# Substitutions in a nanobody designed against ribosomal protein eS10A

The target was small ribosomal subunit protein eS10A from Saccharomyces cerevisiae.

Target sequence: MLMPKEDRNKIHQYLFQEGVVVAKKDFNQAKHEEIDTKNLYVIKALQSLTSKGYVKTQFSWQYYYYTLTEEGVEYLREYLNLPEHIVPGTYIQERNPTQRPQRRY

Starting nanobody, numbered sequentially along the chain: QVQLVESGGGLVQPGGSLRLSCVASGFSSAYFIAYPFGWFRQAPGKEREGLSRIGGILDDSTSYSDSVKGRFTISRDNAKNTVYLQMNSLKPEDTAVYYCARGGGYSGRGVEYRYWGQGTQVTVSS

Folding the sequences together gives this model.
């Protein structure tokens, strides 16, 4: 699969950040629902990671469910050039309460 | 937009029970079943403490901190996009604001949870 490196990075970054990817089995769907890239790219990238043991996959009711494994965490940390103290999941913006928190995904 | 809303808190006597609910919205049920959820609490002047975690479709395991193991039970109802915390044998030291959070598909540690509810107050007092 020849996909742009930027798109592959978006998929890997999202997967590392969330630890979960959900993709509808709909190859006519141009864009993935959560990741700014083609739905097909998401499915193919996650298939590749699954075959390497970095992702667990289950298919149910027209959706692919992908969950990052412990081995996958280490692979993605290295791929994304992240420090060892950075772990999967969203960094919690638990700062002292103010009037309005700035929210980013 | 992901939103989590806790309910079921209140005042209860030592030895009593409460059941907390966390209703998730802003995403489809397909996404709800994929994600693990956790319960946390924060007492005044203390750090936020992780209590329990329940996995998603690819990991149906549960885990508990030593402080609540055997007294609290986490569960979920995927048809209602709701996570529960059944709290039994409550003690004054359980007094805190309780939060639910949606985690990634990895570890139940609190710093790994991005989406949090507003919290519900639980007060255990005679």
């Amino acid at each position: 699969m020849l996909m742009p490196k930027e798109d592959r990075n978006k998929i890997h970054q999202y997967l590392f950040q969330e630890g979960v990817v959900v993709a509808k089995k709909d190859f006519n769907q141009a864009k993935h629902e959560e990741i700014d890239t083609k739905n097909l790219y998401v499915i193919k990238a996650l298939q590749s990671l699954t075959s390497k043991g970095y992702v667990k996959t289950q298919f149910s009711w027209q959706y692919y469910y992908y969950t990052l494994t412990e081995e996958g965490v280490e692979y993605l940390r290295e791929y994304l050039n992240l420090p060892e103290h950075i772990v999967p999941g969203t960094y919690i913006q638990e700062r002292n309460p103010t009037q309005r928190p700035q929210r980013r995904y | 937009q992901v939103q989590l809303v806790e309910s079921g808190g209140g005042l209860v006597q030592p030895g009593g029970s409460l059941r907390l609910s966390c209703v998730a919205s802003g995403f489809s049920s397909a996404y709800f079943i994929a994600y693990p959820f956790g319960w946390f609490r924060q007492a005044p002047g203390k750090e936020r403490e992780g209590l329990s975690r329940i996995g998603g479709i690819l990991d149906d395991s549960t885990s508990y901190s030593d402080s609540v193991k055997g007294r609290f039970t986490i569960s979920r109802d995927n048809a209602k996009n709701t996570v529960y915390l059944q709290m039994n044998s409550l003690k004054p030291e359980d007094t805190a604001v309780y939060y639910c959070a949606r985690g990634g598909g990895y570890s139940g540690r609190g710093v790994e949870y991005r989406y949090w509810g507003q919290g519900t107050q639980v007060t255990v007092s005679s």

All structures and effects were computed predictions, with no experiment to confirm them.

Step 1. Y106M/E112W/R114N, all in CDR3, probably had a negative predicted effect, so the starting design remained the reference, the best design so far. Binder Tyr106 had rested against target Glu70, Val73 and Pro88, while binder Arg114 formed a salt bridge with target Glu18. Neutral asparagine could not replace that charge pair, but the variant had no reliable pose to show which change mattered.

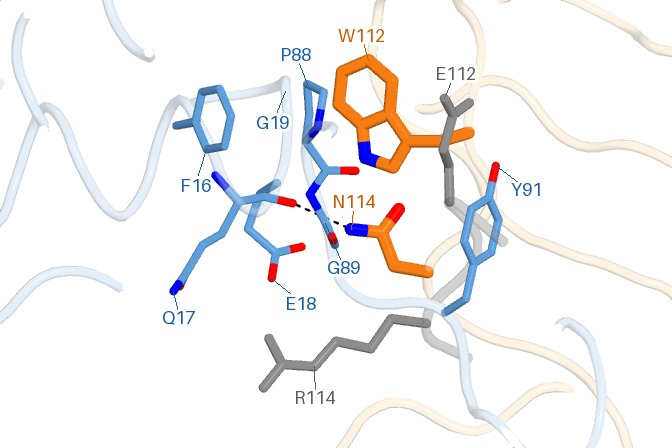
E112W and R114N near target Glu18, Pro88 and Gly89, with old side chains gray, new ones orange and target residues blue. Here and below, any dashes link polar atoms that lie close in one sampled model; the text follows the consensus of the predictions, so the two can differ.

Step 2. For A34M in CDR1, the predicted effect was negative. Binder Ala34 had just brushed target Val20, Val22 and Tyr65. With methionine there, the nanobody could not be placed with confidence, perhaps because the longer side chain lacked room. Alanine stayed.

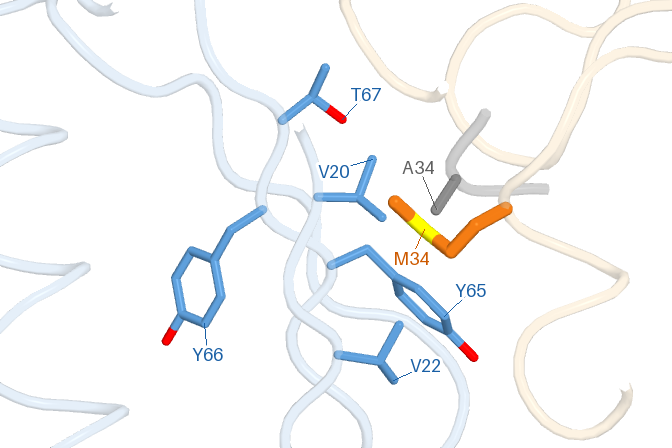
A34M beside target Val20, Val22 and Tyr65.

Step 3. A30P in CDR1 had a positive predicted effect and gave the new reference. Binder Ala30 had touched target Tyr63; proline kept that contact and reached target Tyr65 as the pose shifted. Proline rings sit well against aromatic faces and also restrict the backbone, and either property may have helped.

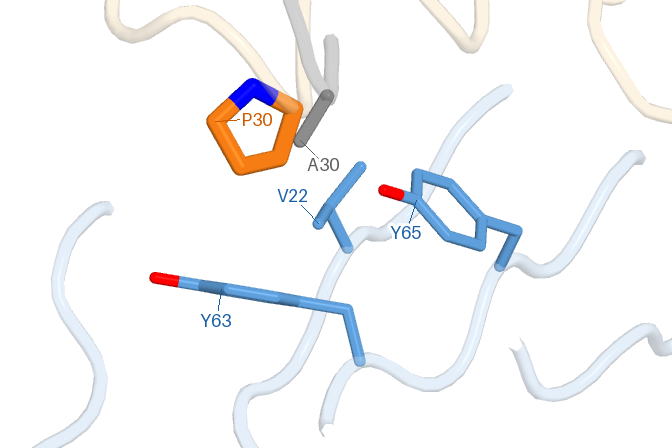
A30P with target Val22, Tyr63 and Tyr65.

Step 4. The predicted effect of R109L in CDR3 was roughly neutral, and the reference stood. Binder Arg109 had formed a salt bridge with target Glu70, whereas leucine lay against target Glu70 and Val73. In the shifted pose, binder Tyr106 gained hydrogen bonds to the backbone of target Phe16 and Gln17, possibly offsetting the lost charge pair.

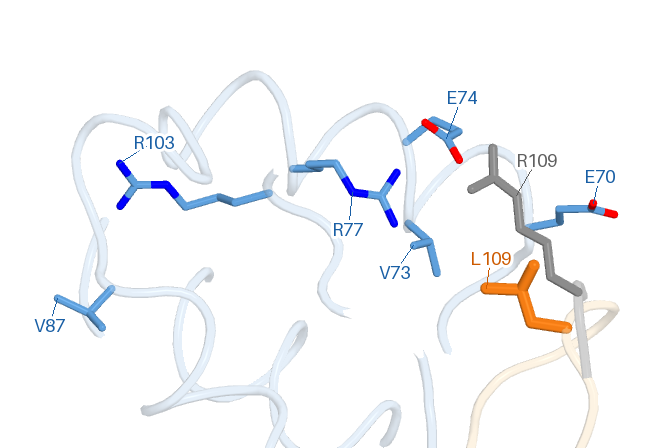
R109L near target Glu70, Val73 and Arg77.

Step 5. L58F/G104T/S107A came out negative in the prediction and was dropped. In CDR2, binder Phe58 met the same target residues as leucine had. In CDR3, Thr104 made only glancing contact, while Ala107 gained a backbone hydrogen bond with target Leu68. The pose moved, however, and target Glu18 lost its backbone bond with binder Gly105 and its salt bridge with binder Arg114, which may have outweighed the gains.

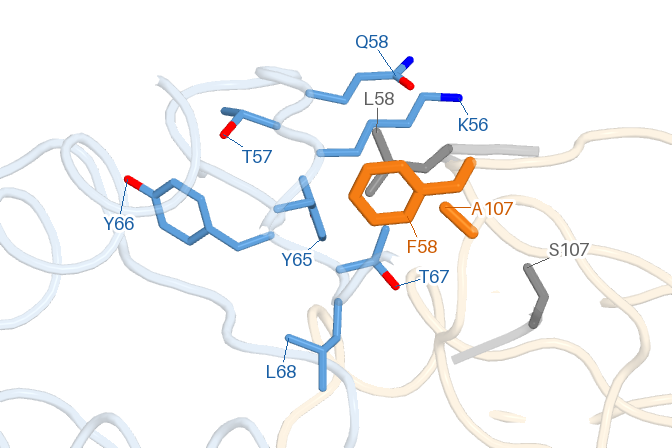
L58F and S107A with target Lys56, Tyr65, Thr67 and Leu68.

Step 6. S107L made little predicted difference and was not kept. Binder Ser107 had lacked a steady partner, while leucine reached target Lys56, Thr67 and Thr69 and formed a backbone hydrogen bond with target Leu68. As the nanobody shifted, its Ile33, Ile57 and Leu58 gave up some packing on the target's strands, so the new contacts seemed to be an even trade.

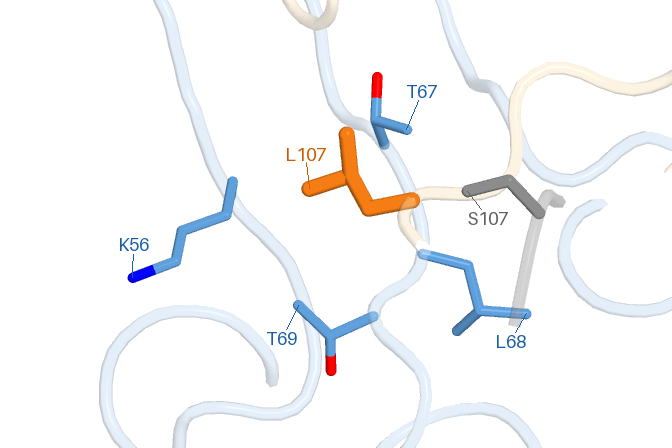
S107L beside target Lys56, Thr67, Leu68 and Thr69, with the old binder overlaid on the new pose.

Step 7. With L58F/Y106G, the predicted effect was negative, leaving the reference unchanged. Binder Phe58 again found no new partners. Binder Gly106 made a backbone hydrogen bond to target Thr67 but surrendered the tyrosine's packing against target Thr69, Glu70, Val73 and Pro88, and the pose moved. Removing that broad ring was a plausible cost, though neither substitution was tested alone.

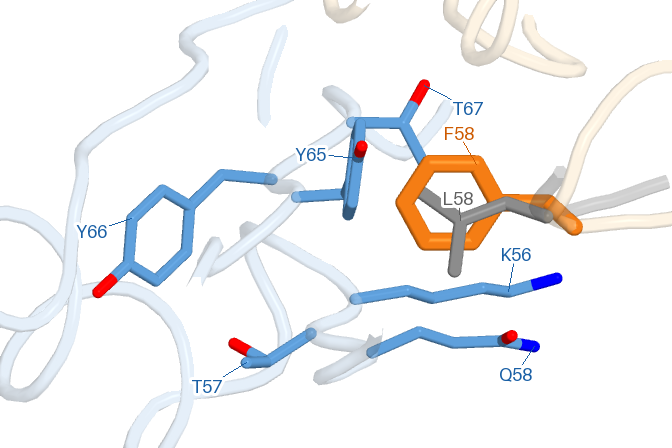
L58F against target Lys56, Gln58, Tyr65 and Thr67.

Step 8. P30F/Y106M/G108R had a strongly negative predicted effect and was discarded. It removed the binder proline lying on target Tyr63 and Tyr65 and the binder tyrosine lying on target Val73 and Pro88, and replaced a flexible CDR3 glycine with a long, charged residue. No dependable pose emerged, so the contacts could not apportion the damage.

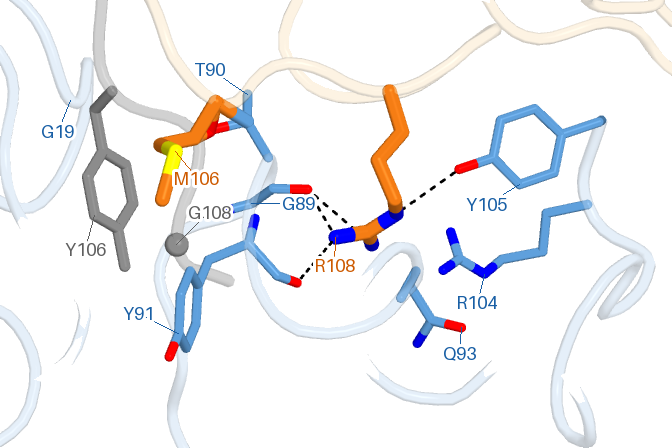
Y106M and G108R near target Gly89, Thr90 and Tyr91, with the old binder overlaid on the new pose.

Step 9. S28P/G104N/E112V was positive in the prediction, and all three substitutions entered the reference. Binder Pro28 settled against target Glu33, which serine had only grazed. Binder Asn104 reached target Glu18, Pro88 and Gly89, hydrogen bonding to the backbone of that proline. At binder position 112, a salt bridge with target Arg103 gave way to valine packing on target Gly89. A closer fit between CDR3 and this target loop may have helped, but the gain belonged to the set.

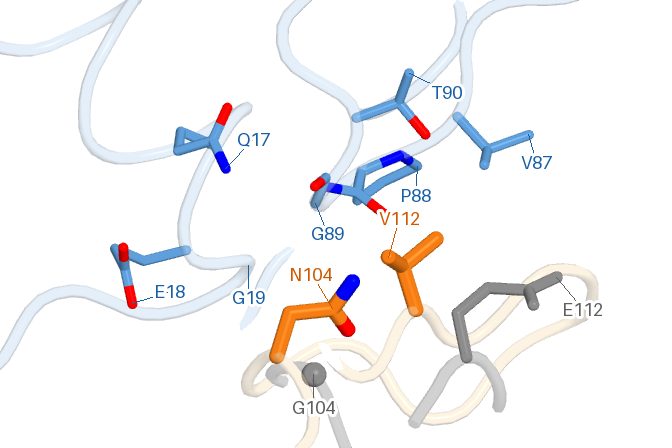
E112V and G104N with target Glu18, Pro88 and Gly89.

Step 10. The predicted effect of P28Y/Y35F/N104I was strongly negative, so the reference held. Binder Tyr28 added hydrogen bonds to target Glu34 and Tyr63. Binder Phe35 and Ile104 still touched the target, but lost their predecessors' hydrogen bonds to target Glu18 and the Pro88 backbone, respectively. Surrounding a charged glutamate with nonpolar groups may have cost more than the added contacts returned.

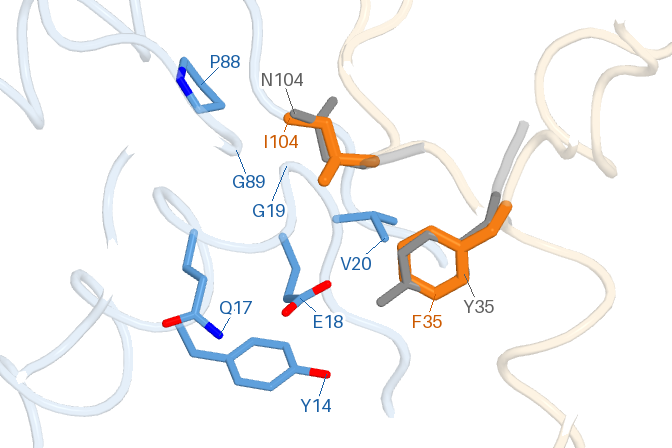
N104I and Y35F around target Glu18, Val20 and Pro88.

Step 11. P28K/P30Y/V112Q gave a negative predicted effect and was set aside. Binder Lys28 scarcely reached target Glu33 and Glu34 despite its opposite charge. Binder Tyr30 hydrogen bonded to target Glu33, and binder Gln112 to the backbone of target Pro88, Thr90 and Tyr91. Possible costs included the lost backbone hydrogen bond from binder position 30 to target Tyr65 and the broken salt bridge between binder Arg102 and target Glu18.

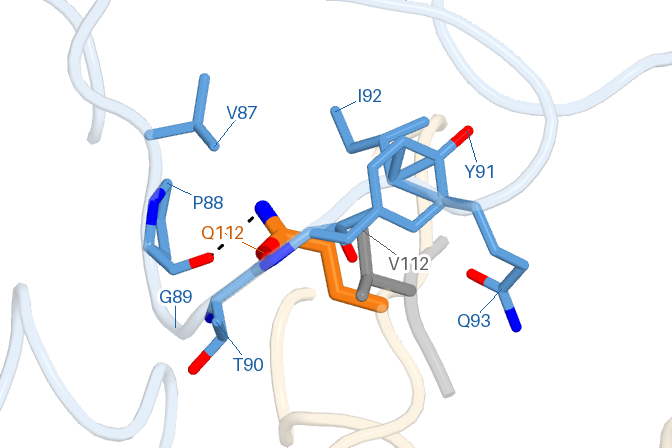
V112Q alongside target Pro88, Gly89, Thr90 and Tyr91.

Step 12. For P30F/I33D/L58Y, the predicted effect was large and negative, and nothing was carried forward. Binder Pro30 and Ile33 had both engaged target Tyr65, while binder Leu58 lay against target Gln58 and Thr67. Adding bulky rings and a charge may have spoiled the fit on these strands, although the variant's placement was too uncertain to tell.

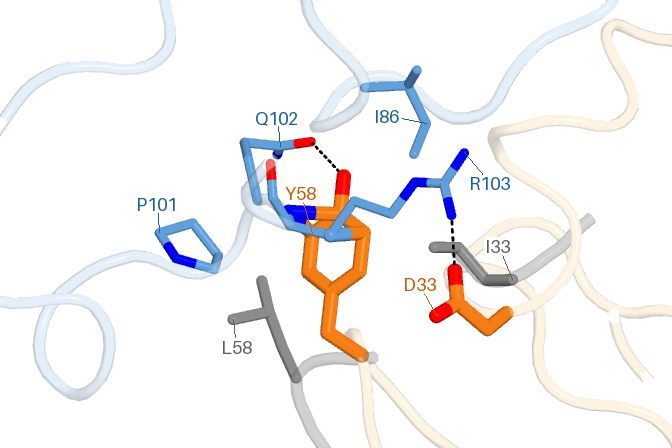
L58Y and I33D near target Ile86, Pro101 and Arg103, with the old binder overlaid on the new pose.

Step 13. P28S/L58G had a positive predicted effect and became the reference. The restored binder Ser28 let go of target Glu33, and binder Gly58 only skimmed target Lys56 and Gln58. Other contacts vanished too, including the salt bridge from binder Arg102 to target Glu18, so the contacts did not explain the improvement. Glycine may have let CDR2 adopt a more comfortable shape.

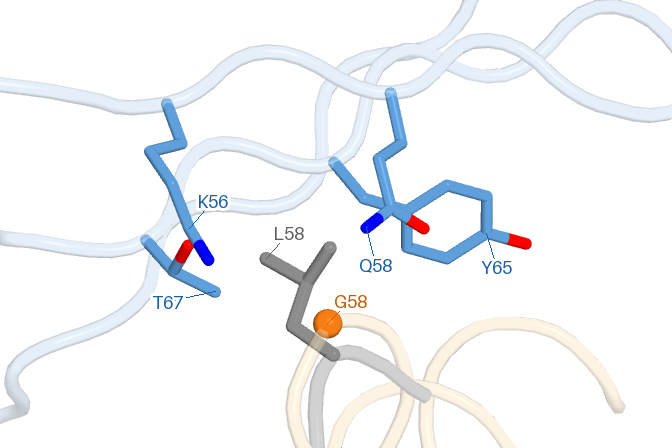
L58G with target Lys56, Gln58, Tyr65 and Thr67.

Step 14. I57Y/G58S/G105H proved strongly negative in the prediction and was dropped. Binder Tyr57 met target Gln58, whereas isoleucine had rested on target Tyr65, and binder Ser58 hydrogen bonded to target Thr67. Binder His105 kept the backbone bond with target Glu18 while adding contact with target Gly19, Val20 and Thr67. The extra bulk may have driven the accompanying shift, which separated binder Ala34 from target Tyr65 and binder Tyr106 from target Pro88.

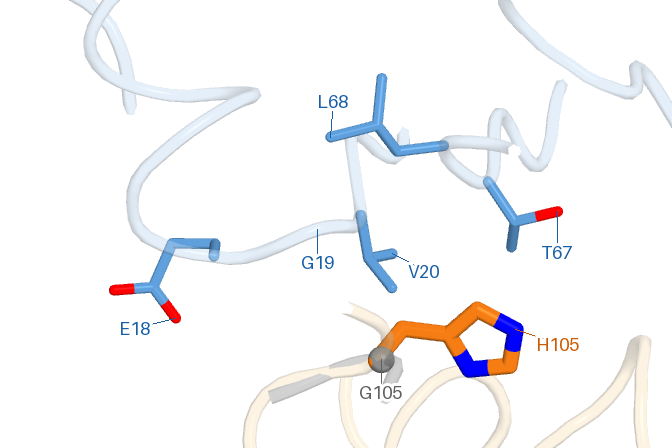
G105H near target Glu18, Gly19, Val20 and Thr67, with the old binder overlaid on the new pose.

Step 15. S28P/G58F/R109L had a strongly negative predicted effect, and the reference stayed. Binder Pro28 touched target Glu33 and Glu34, binder Phe58 spread across the target's strands, and binder Leu109 met target Val87, removing a positive charge near target Arg77. These changes looked favorable locally. Yet the pose shifted, and binder Pro30 and Asn104 lost their packing on target Tyr65 and Glu18, respectively, a possible source of the decline.

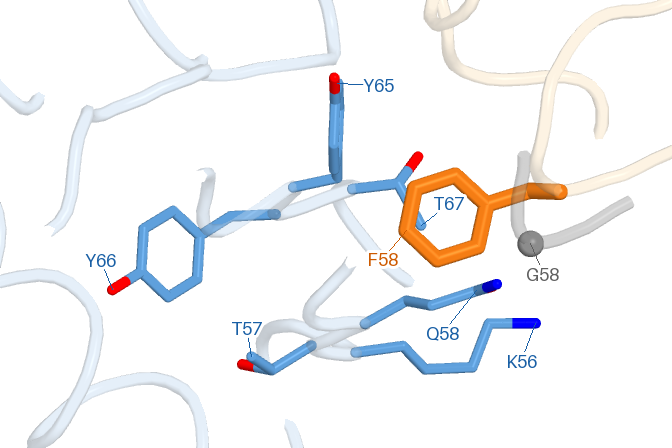
G58F against target Lys56, Gln58, Tyr65 and Thr67.

Step 16. With I33A/G110P, the predicted effect was strongly negative, and the pair was not kept. Binder Ile33 had lightly touched target Tyr65, and binder Gly110 target Pro88 and Gly89; neither replacement held a steady contact. The nanobody moved, bringing its framework Gln42 against target Arg103 and Arg104 and breaking the salt bridge between its Arg114 and target Glu18. The original residues may have mattered mainly for loop shape.

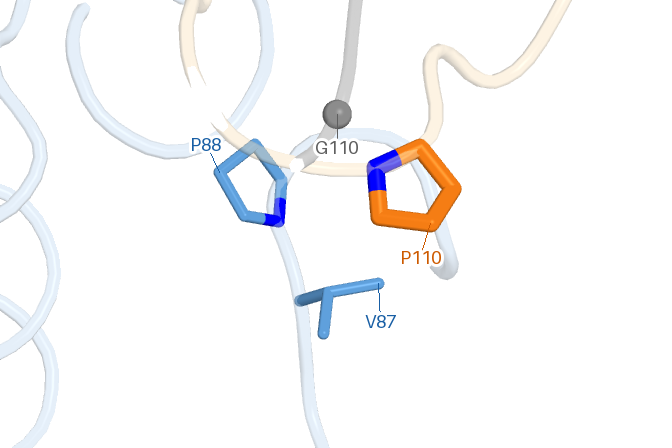
G110P near target Val87 and Pro88.

The best design overall came from step 13 and carried A30P/L58G/G104N/E112V. Relative to the start, the predicted effect was strongly positive, and the interface was modelled with confidence.

Final sequence: QVQLVESGGGLVQPGGSLRLSCVASGFSSPYFIAYPFGWFRQAPGKEREGLSRIGGIGDDSTSYSDSVKGRFTISRDNAKNTVYLQMNSLKPEDTAVYYCARGNGYSGRGVVYRYWGQGTQVTVSS

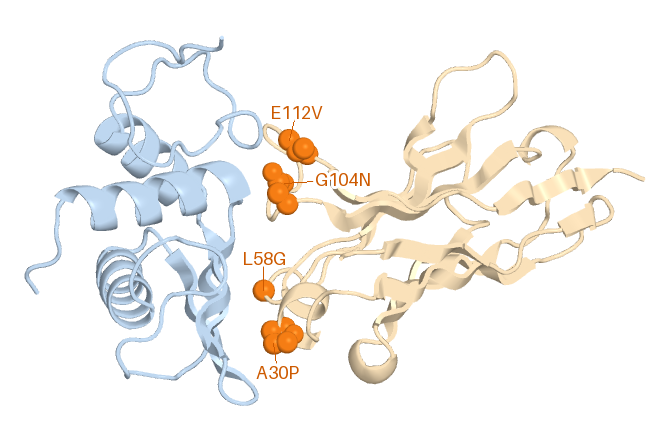
The whole final complex, with the target pale blue, the binder pale orange and side chains that differ from the start as orange spheres.

The predictions favored a binder that covered the target's strands with compact, nonpolar side chains: Pro30 on target Tyr63 and Tyr65, with binder Ala34 and Ile57 also on Tyr65. Only the proline's benefit was shown in isolation. Binder tyrosines extended this patch, Tyr31 meeting target Val22, Glu33 and Glu34, and binder Tyr35 meeting target Val20.

Around target Glu18, they favored polar partners: binder Arg114 for a salt bridge, Gly105 for a backbone hydrogen bond, and Asn104, which ended up bonded to the backbone of target Gln17. Nearby, the binder's aromatic Tyr106 lay across target Phe16, Gly19 and Pro88, and its small Val112 touched target Gly89.

They also favored glycine at binder position 58, and disfavored methionine at 34 and combinations that put aromatic rings at 30 or 58, removed binder Tyr106, stripped polar groups from around target Glu18, or replaced binder Gly105 or Gly110. Extra contacts often brought no predicted benefit when the rest of the interface moved to accommodate them.